# Minibinder design review: AMP-dependent synthetase/ligase domain-containing protein

The target was an AMP-dependent synthetase/ligase domain-containing protein from Lachnospiraceae.

Target sequence: MVRKKIGVVMETIQEKIEKSFKENSPRIAIKKGEKNTTYSELYNEVKILSFNISNVWPEQRKYLLVWCDEIENTIKALLACLLSNNIAIPISKDYTEERIQHLQETYTIDGILVDRDKKMVLKILDF

Starting binder sequence: QNDLDDQPSVFGPDGRFKDLPPKRRKAAEDFMKENGIKPSDVGPNSLIDVSEELGLLIFLDKNGNLQIYVREDASQ

The predicted pose of the binder on its target:
């Protein structure tokens, strides 16, 4: 829902991000040294992942760990969480399972996104 | 016990530059400075988050464009 303020219709963060993908399709979205990734290269994967997250948690506002080996997959997961109106908690690939269990005991964690064989895999943590 | 400086980064739809905890705000500002990004390019109510651990900065600029920066490891 967009709330009108001083005669201006305010866009949601999700609407702004979708617009940014559409308007900047051939332009660079990620700058990492000599490696650049365009908005179009990200969009399809982010959209699919966002759809999958929404199917699992249609109620939204879930806390999802992001534990990936590749930074590009981390970025995809963060954006997919945003587009599905969820909260991402990105952690270093060097975290141990013991440290992840500590996070689960300290905070409400509803799931985890990981990469495997260079692909994103959604893994649901029930507790 | 609850040391906010040691908490993992949280990236959500309600994250705003004005609401960043002090150490995370300084990290974001330093990261922005490294890349020639002025606070006026972001704004206090803009979506922003930073992870020093991952070398990652994400924000919506004043024009509504999503910007993503990844720091190089050689910056050590």
């Amino acid at each position: 829902m967009v709330r009108k303020k001083i005669g201006v219709v305010m866009e949601t963060i999700q609407e702004k991000i979708e617009k940014s993908f559409k308007e900047n399709s051939p332009r660079i979205a990620i700058k990492k040294g000599e490696k650049n990734t365009t908005y179009s290269e990200l969009y399809n994967e982010v959209k699919i992942l966002s759809f999958n997250i929404s199917n699992v948690w249609p109620e939204q506002r879930k806390y999802l760990l992001v534990w990936c080996d590749e930074i590009e997959n981390t970025i995809k997961a963060l954006l997919a969480c945003l587009l599905s109106n969820n909260i991402a908690i990105p952690i270093s690939k060097d975290y141990t399972e013991e440290r992840i269990q500590h996070l689960q005991e300290t905070y409400t964690i509803d799931g985890i996104l990981v990469d495997r064989d260079k692909k994103m895999v959604l893994k649901i943590l029930d507790f | 016990q609850n040391d906010l400086d040691d908490q993992p980064s949280v990236f959500g739809p309600d994250g705003r530059f004005k609401d960043l905890p002090p150490k995370r705000r300084k990290a974001a500002e330093d990261f922005m400075k490294e890349n020639g990004i002025k606070p006026s390019d972001v704004g206090p109510n803009s979506l922003i988050d930073v992870s020093e651990e991952l070398g990652l900065l994400i924000f919506l600029d004043k024009n509504g464009n999503l910007q993503i920066y990844v720091r190089e490891d050689a910056s050590q």

All structures and binding outcomes described here were computed, and none was measured in an experiment.

## The third strand and the Phe11 loop

Step 1 put phenylalanine in place of the binder's Leu66 and threonine in place of Ile68. The predicted interface was far worse than that of the starting design. Leu66 had rested against target Leu79, with backbone hydrogen bonds to target Ser20 and Tyr39, while Ile68 had covered target Ile30 and Ile75. The variant could not be placed reliably; the rigid ring, the smaller polar threonine or both may have spoiled this hydrophobic fit.

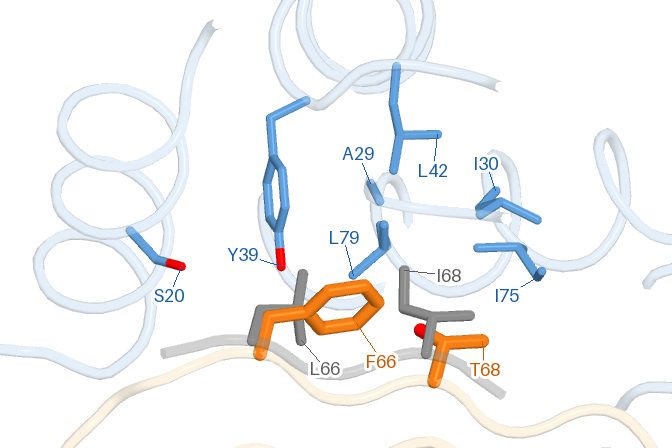
Phenylalanine at binder position 66 and threonine at 68 near target Ile30, Tyr39, Ile75 and Leu79, with old side chains gray, new ones orange and target residues blue. Throughout, dashed lines are the polar contacts of just the one model drawn; a bond that most other predictions lack is treated as absent in the text.

Step 2 tried lysine in place of the binder's Phe11 and tyrosine in place of Pro13. Predicted affinity fell relative to the starting design. Phe11 had lain on target Leu78 and Leu82, its backbone hydrogen-bonded to that of target Ala88. Lysine instead met target Ile87 and brought its positive charge near target Arg61, while the tyrosine kept proline's contact with target Leu82. The binder shifted, and its Asp14 lost a salt bridge to target Arg61. Lost packing and charge repulsion were plausible causes.

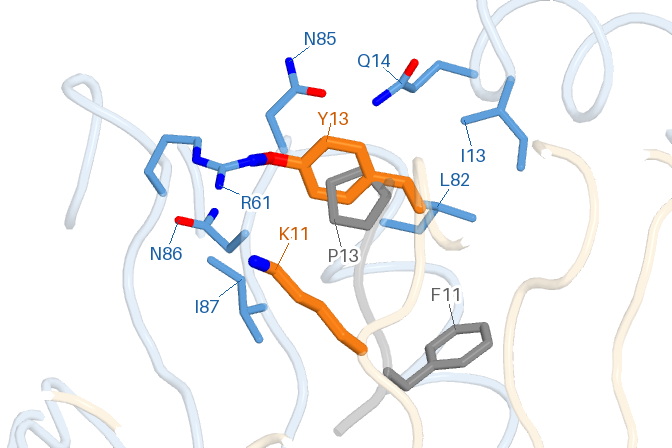
Lysine at binder position 11 and tyrosine at 13, with target Arg61, Leu82 and Ile87.

Step 3, alanine in place of the binder's Leu66, was predicted to reduce affinity sharply and left no dependable bound arrangement. Alanine can make the same backbone hydrogen bonds, so this single swap suggested that leucine's side chain, reaching target Leu79, was needed to hold the strand in place.

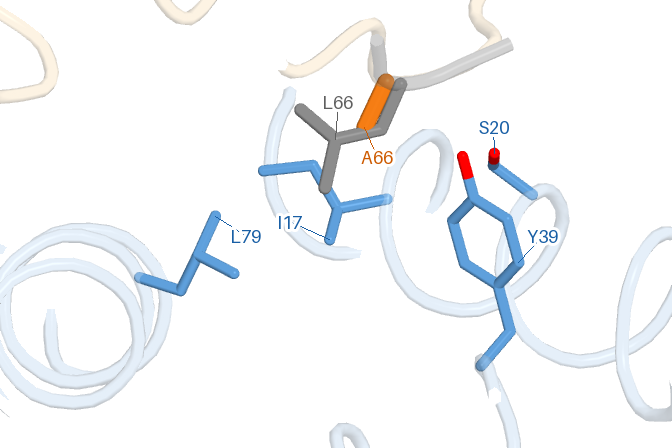
Alanine in place of binder Leu66, with target Ile17, Ser20, Tyr39 and Leu79.

Step 4 introduced histidine in place of the binder's Phe11 and serine in place of Glu72. The modelled interface was worse than that of the starting design, still the best so far, and the binder's position became uncertain. Glu72 had made no lasting contact, so suspicion fell on the histidine, whose smaller, polar ring seemed a poor partner for target Leu78 and Leu82. The swaps were not tested apart.

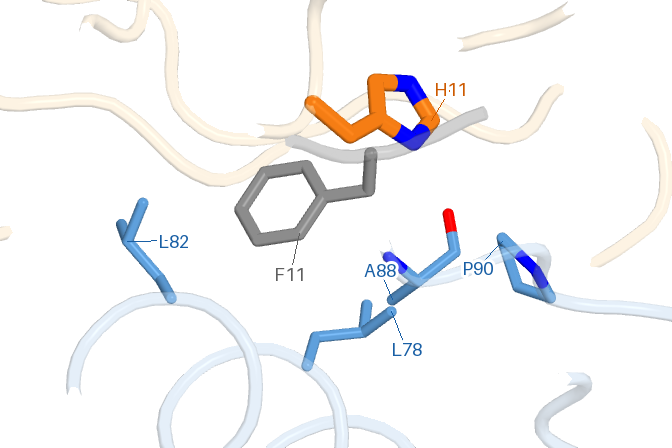
Histidine in place of binder Phe11, with target Leu78, Leu82, Ala88 and Pro90.

Step 5 put glutamate in place of the binder's Gln7 and tyrosine in place of Val10. Predicted affinity rose, and both swaps were carried forward. Valine had only grazed target Ile87 and Ala88, whereas tyrosine lay against target Tyr63, Ile87 and Ile89. Binder Glu7 and Asp6 gained backbone hydrogen bonds to target Tyr107. Together, the broader ring and the new bonds may have outweighed some lost packing on target Pro90 and Leu103.

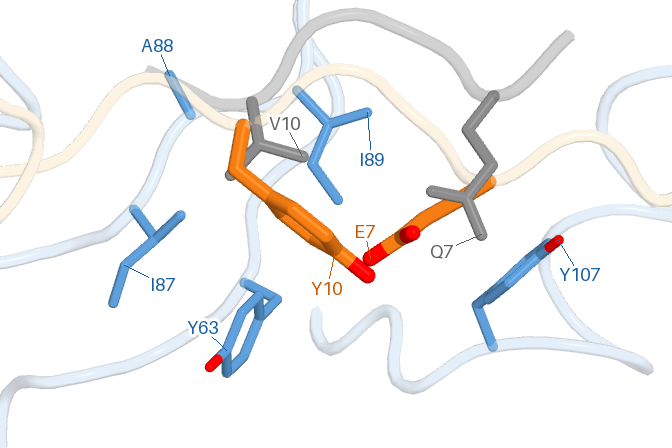
Glutamate at binder position 7 and tyrosine at 10, with target Tyr63, Ile87, Ile89 and Tyr107.

## The helical surface around target Ile13, Lys16 and Leu82

Step 6 combined phenylalanine in place of the binder's Leu4, lysine in place of Arg16 and alanine in place of Leu47. Compared with the best design so far, the set was predicted to reduce affinity. Phenylalanine kept the contact with target Arg99 and added target His102. However, lysine lost arginine's hold on target Ile13, and alanine only brushed that residue, where leucine had covered both it and target Leu82. Uncovering this hydrophobic patch probably cost more than the new contacts returned.

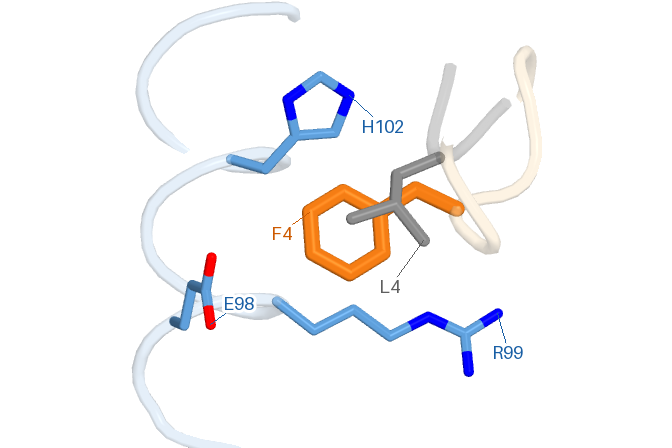
Phenylalanine in place of binder Leu4, with target Glu98, Arg99 and His102.

Step 7 tried valine in place of the binder's Phe11, phenylalanine in place of Pro13 and tyrosine in place of Ile68. The predicted interface was far worse than that of the best design so far, and no trustworthy placement emerged. Valine may have been too short to span target Leu78 and Leu82, or tyrosine too large beside target Ile30 and Ile75, but none of the three swaps could be singled out.

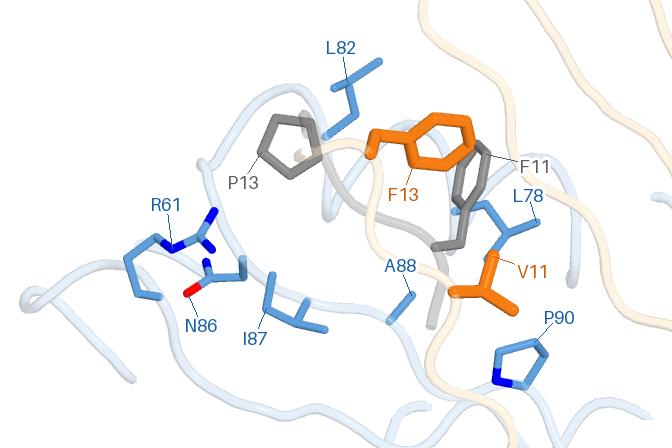
Valine at binder position 11 and phenylalanine at 13, with target Arg61, Leu78, Leu82 and Ala88.

Step 8 put valine in place of the binder's Pro13 and histidine in place of Leu66. Computed affinity fell steeply, and the binding geometry was unresolved. Leu66 had by then been nestled among target Phe21, Tyr39 and Leu79. A polar ring would plausibly suit that greasy site badly, though the loop's loss of its rigid proline could also have contributed.

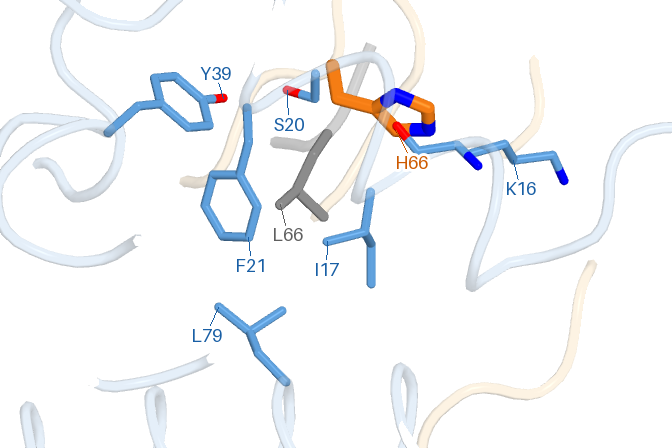
Histidine in place of binder Leu66, with target Ser20, Phe21, Tyr39 and Leu79.

Step 9, proline in place of the binder's Leu47, was predicted to reduce affinity, so the step 5 design remained the best so far. Proline touched target Ile13 and Leu82 just as leucine had, and the contacts did not explain the loss.

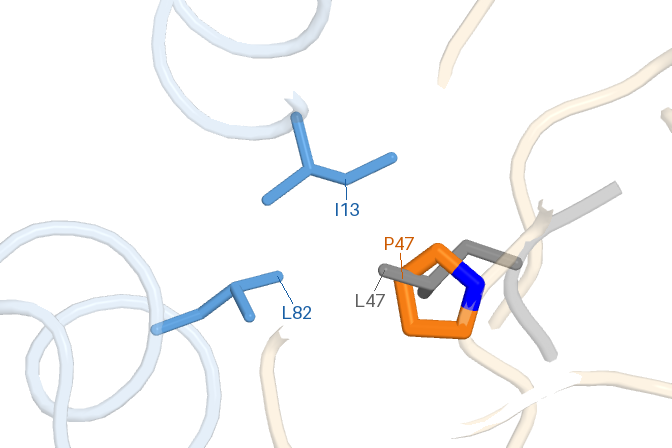
Proline in place of binder Leu47, with target Ile13 and Leu82.

Step 10 brought leucine in place of the binder's Asp49, aspartate in place of Gly64 and glutamate in place of Gln67. The modelled interface was better than that of the best design so far, and all three were kept. Leucine settled onto target Pro90, which aspartate had hardly reached, and binder Leu54 regained contact there. Binder Asp64 formed a salt bridge with target Lys16, despite the like charge of target Glu11 nearby. Position 67 still only skimmed target Tyr39. Either the hydrophobic cover or the charge pairing could have helped.

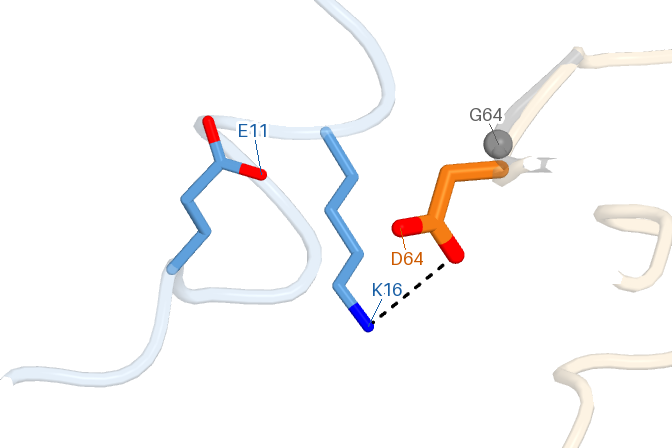
Aspartate in place of binder Gly64, with target Glu11 and Lys16.

Step 11 again put proline in place of the binder's Leu47, now in the step 10 design. Predicted affinity rose, and the proline was carried forward. Its partners remained target Ile13 and Leu82. Elsewhere, binder Leu49 reached target Leu78 and binder Asn65 hydrogen-bonded to target Asn24, while binder Val70 left target Ile71. The contrast with step 9 suggested that a stiffer loop paid off only in the new surroundings, perhaps by positioning Leu49.

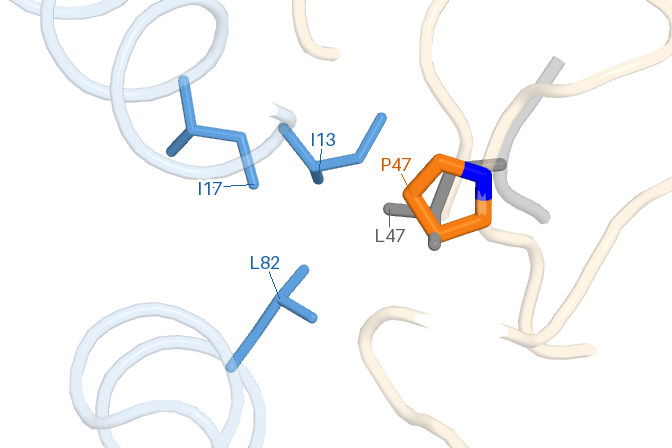
Proline in place of binder Leu47, with target Ile13, Ile17 and Leu82.

## The binder's strands and flanking loops

Step 12 tried isoleucine in place of the binder's Glu53 and tryptophan in place of Leu56. The pair was predicted to reduce affinity and was dropped. Position 53 lost its contact with target Ser92, and tryptophan traded leucine's partner, target Ile75, for target Ile71, Leu78 and Pro90. Binder Leu54 and Ile58 also gained contacts. The large ring may have rearranged a surface that already fitted, although the loss of glutamate could equally have mattered.

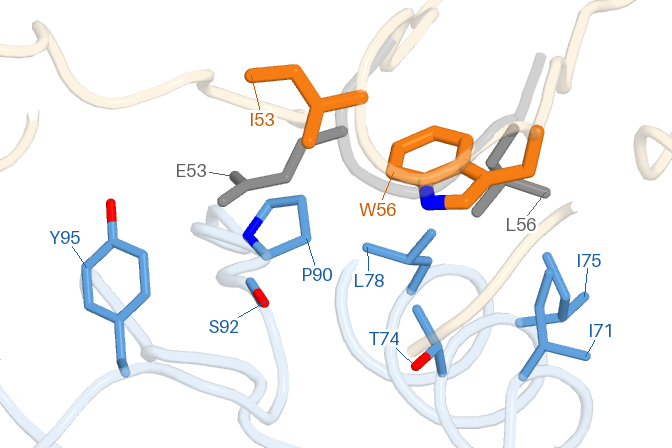
Isoleucine at binder position 53 and tryptophan at 56, with target Ile71, Ile75, Leu78, Pro90 and Ser92.

Step 13 put valine in place of the binder's Ser9 and aspartate in place of Asn45. The predicted interface was about equal to that of the best design so far, and neither swap was kept. Position 9 stayed at the fringe of target Ala88, Ile89 and Pro90, and position 45 at the fringe of target Ile13, probably too loosely engaged to matter. Binder Leu49 lost contact with target Leu78 at no evident cost.

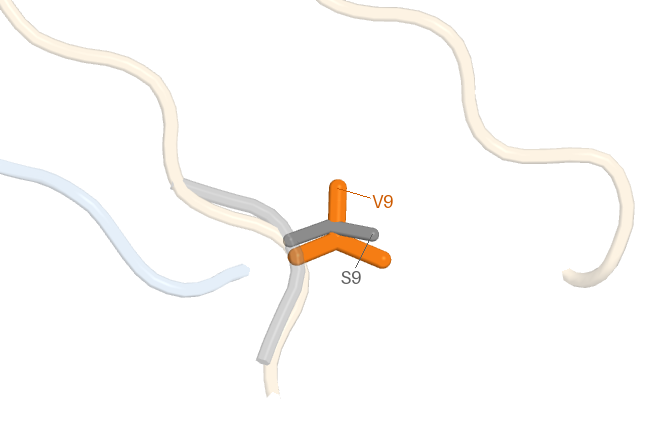
Valine in place of binder Ser9, with no target residue near enough to be drawn.

Step 14 introduced glycine in place of the binder's Asp6 and asparagine in place of Gly43. Computed affinity rose, and both were carried forward. Position 6 still only brushed target Tyr107, the asparagine came lightly against target Lys16, and binder Pro13 gained packing on target Asn85. These small changes did not clearly explain the gain; altered loop flexibility was one possibility.

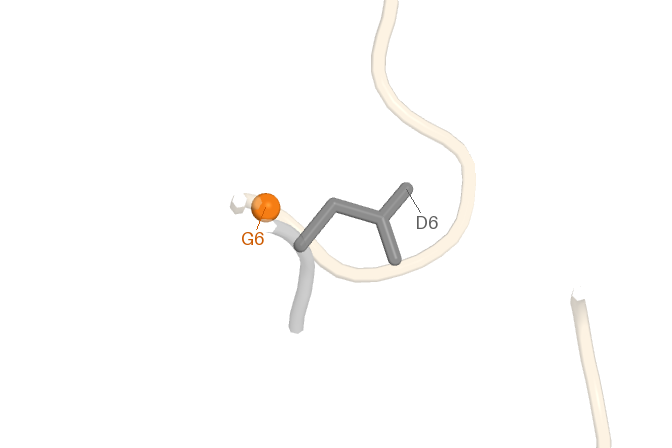
Glycine in place of binder Asp6, with no target residue within drawing range.

Step 15, tryptophan in place of the binder's Leu66 with threonine in place of Val70, was predicted to reduce affinity. Tryptophan kept the backbone hydrogen bonds and the packing on target Phe21 and Leu79. It also reached target Ile13 and Leu82, but no longer lay against target Tyr39. Position 70 was marginal before and after. Wider reach apparently did not mean a better fit, though threonine's share was unknown.

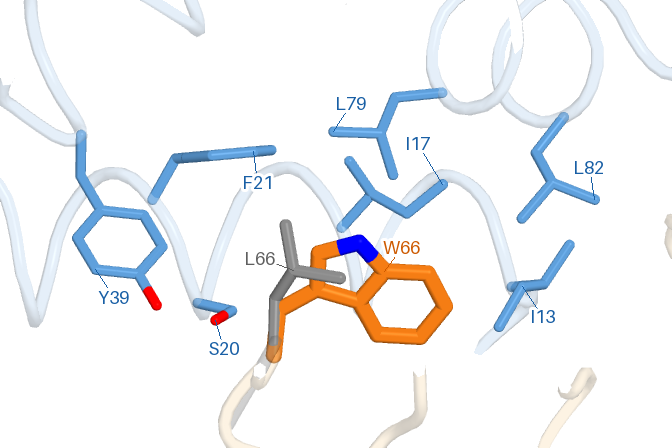
Tryptophan in place of binder Leu66, with target Ile13, Phe21, Tyr39, Leu79 and Leu82.

Step 16 put isoleucine in place of the binder's Tyr10 and leucine in place of Ser75. The modelled interface roughly matched that of the best design so far, and the pair was not adopted. Isoleucine gave up tyrosine's close packing on target Tyr63, Ile87 and Ile89. Meanwhile the leucine found target Lys32, and binder Pro8 settled on target Ile89 and Leu103, so gains and losses may have cancelled.

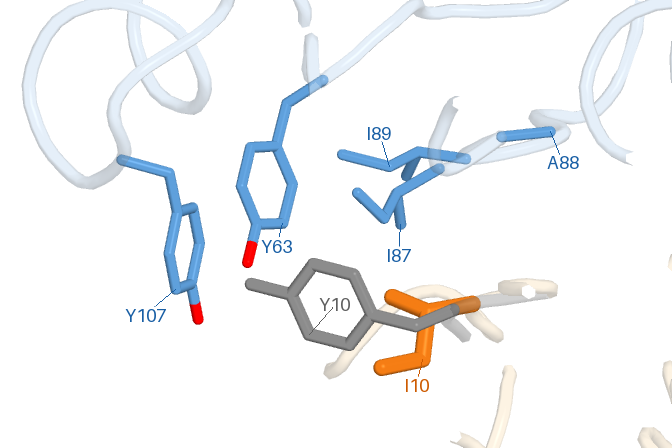
Isoleucine in place of binder Tyr10, with target Tyr63, Ile87, Ala88 and Ile89.

Step 17 tried aspartate in place of the binder's Asn43. Predicted affinity stayed about level, and asparagine was retained. A glancing contact with target Lys16 became a salt bridge. That lysine already had a partner in binder Asp64, which may be why a second acid added little.

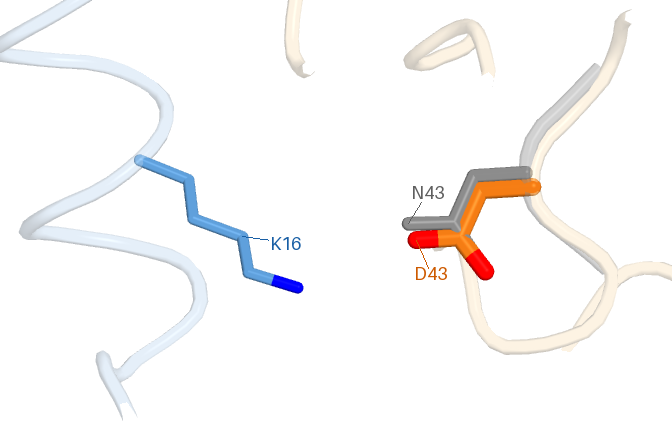
Aspartate in place of binder Asn43, with target Lys16.

Step 18, glutamine in place of the binder's Pro13 with aspartate in place of Asn45, was predicted to roughly preserve affinity and was not carried forward. Glutamine exchanged proline's contacts with target Leu82 and Asn85 for packing on target Ile13 and a hydrogen bond to target Gln14, seemingly an even trade. Position 45 again scarcely met the target.

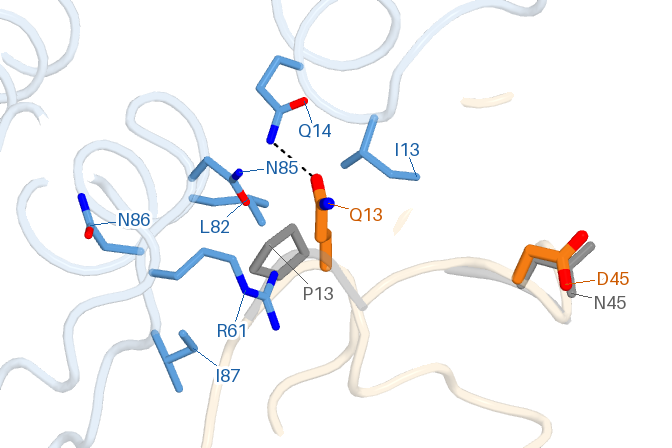
Glutamine at binder position 13 and aspartate at 45, with target Ile13, Gln14, Leu82 and Asn85.

Step 19 combined methionine in place of the binder's Leu49, tryptophan in place of Ile58 and aspartate in place of Ser75. The predicted interface was far worse than that of the best design so far. Methionine kept leucine's contacts with target Leu78 and Pro90, and aspartate only grazed target Ile71 and Lys93. Tryptophan pressed on target Leu79 and Leu82, where isoleucine had lightly touched target Leu78 and Leu79. Crowding by the ring was a reasonable guess, but no variant isolated it.

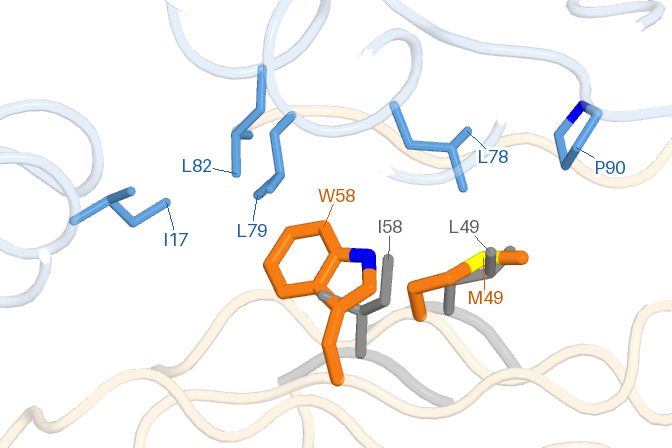
Methionine at binder position 49 and tryptophan at 58, with target Leu78, Leu79, Leu82 and Pro90.

## The whole interface

The best design overall came from step 14. It carried Gly6, Glu7, Tyr10, Asn43, Pro47, Leu49, Asp64 and Glu67, and its confidently modelled interface was predicted to be far better than the starting one.

Final binder sequence: QNDLDGEPSYFGPDGRFKDLPPKRRKAAEDFMKENGIKPSDVNPNSPILVSEELGLLIFLDKNDNLEIYVREDASQ

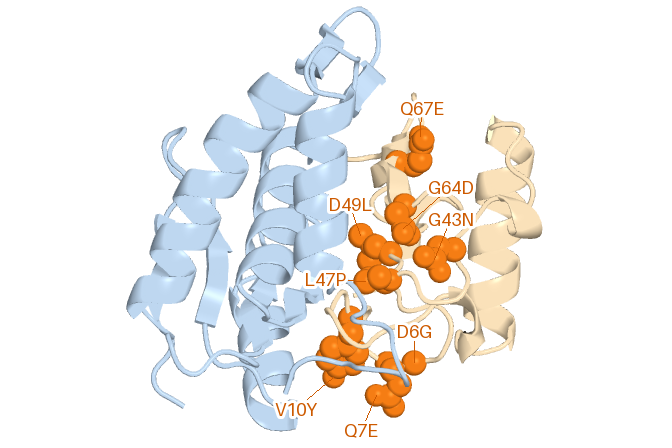
The final complex, with the target pale blue, the binder pale orange and side chains that differ from the start as orange spheres.

The predictions favored two hydrophobic anchors, each supported by backbone hydrogen bonds: binder Phe11 on target Leu78 and Leu82, and binder Leu66 among target Phe21, Tyr39 and Leu79. Every variant that replaced either fared worse, although only alanine at 66 was tested alone.

Around the anchors, the predictions favored medium-sized aliphatic side chains at binder positions 49, 56 and 68, covering target Ile30, Ile75, Leu78 and Pro90. Binder position 47 appeared to need contact with target Ile13 and Leu82, with proline preferred only after the step 10 swaps. At the edges, the favored design had a ring at position 10 against target Tyr63, Ile87 and Ile89, and acids at 14 and 64 facing target Arg61 and Lys16. Binder positions 9, 10, 13, 43 and 45 tolerated some variation.

The predictions argued against small or polar residues at either anchor, and against large rings at binder positions 56, 58, 66 and 68, though those rings always came with other swaps. Extra contacts or a second salt bridge to target Lys16 did not in themselves raise predicted affinity.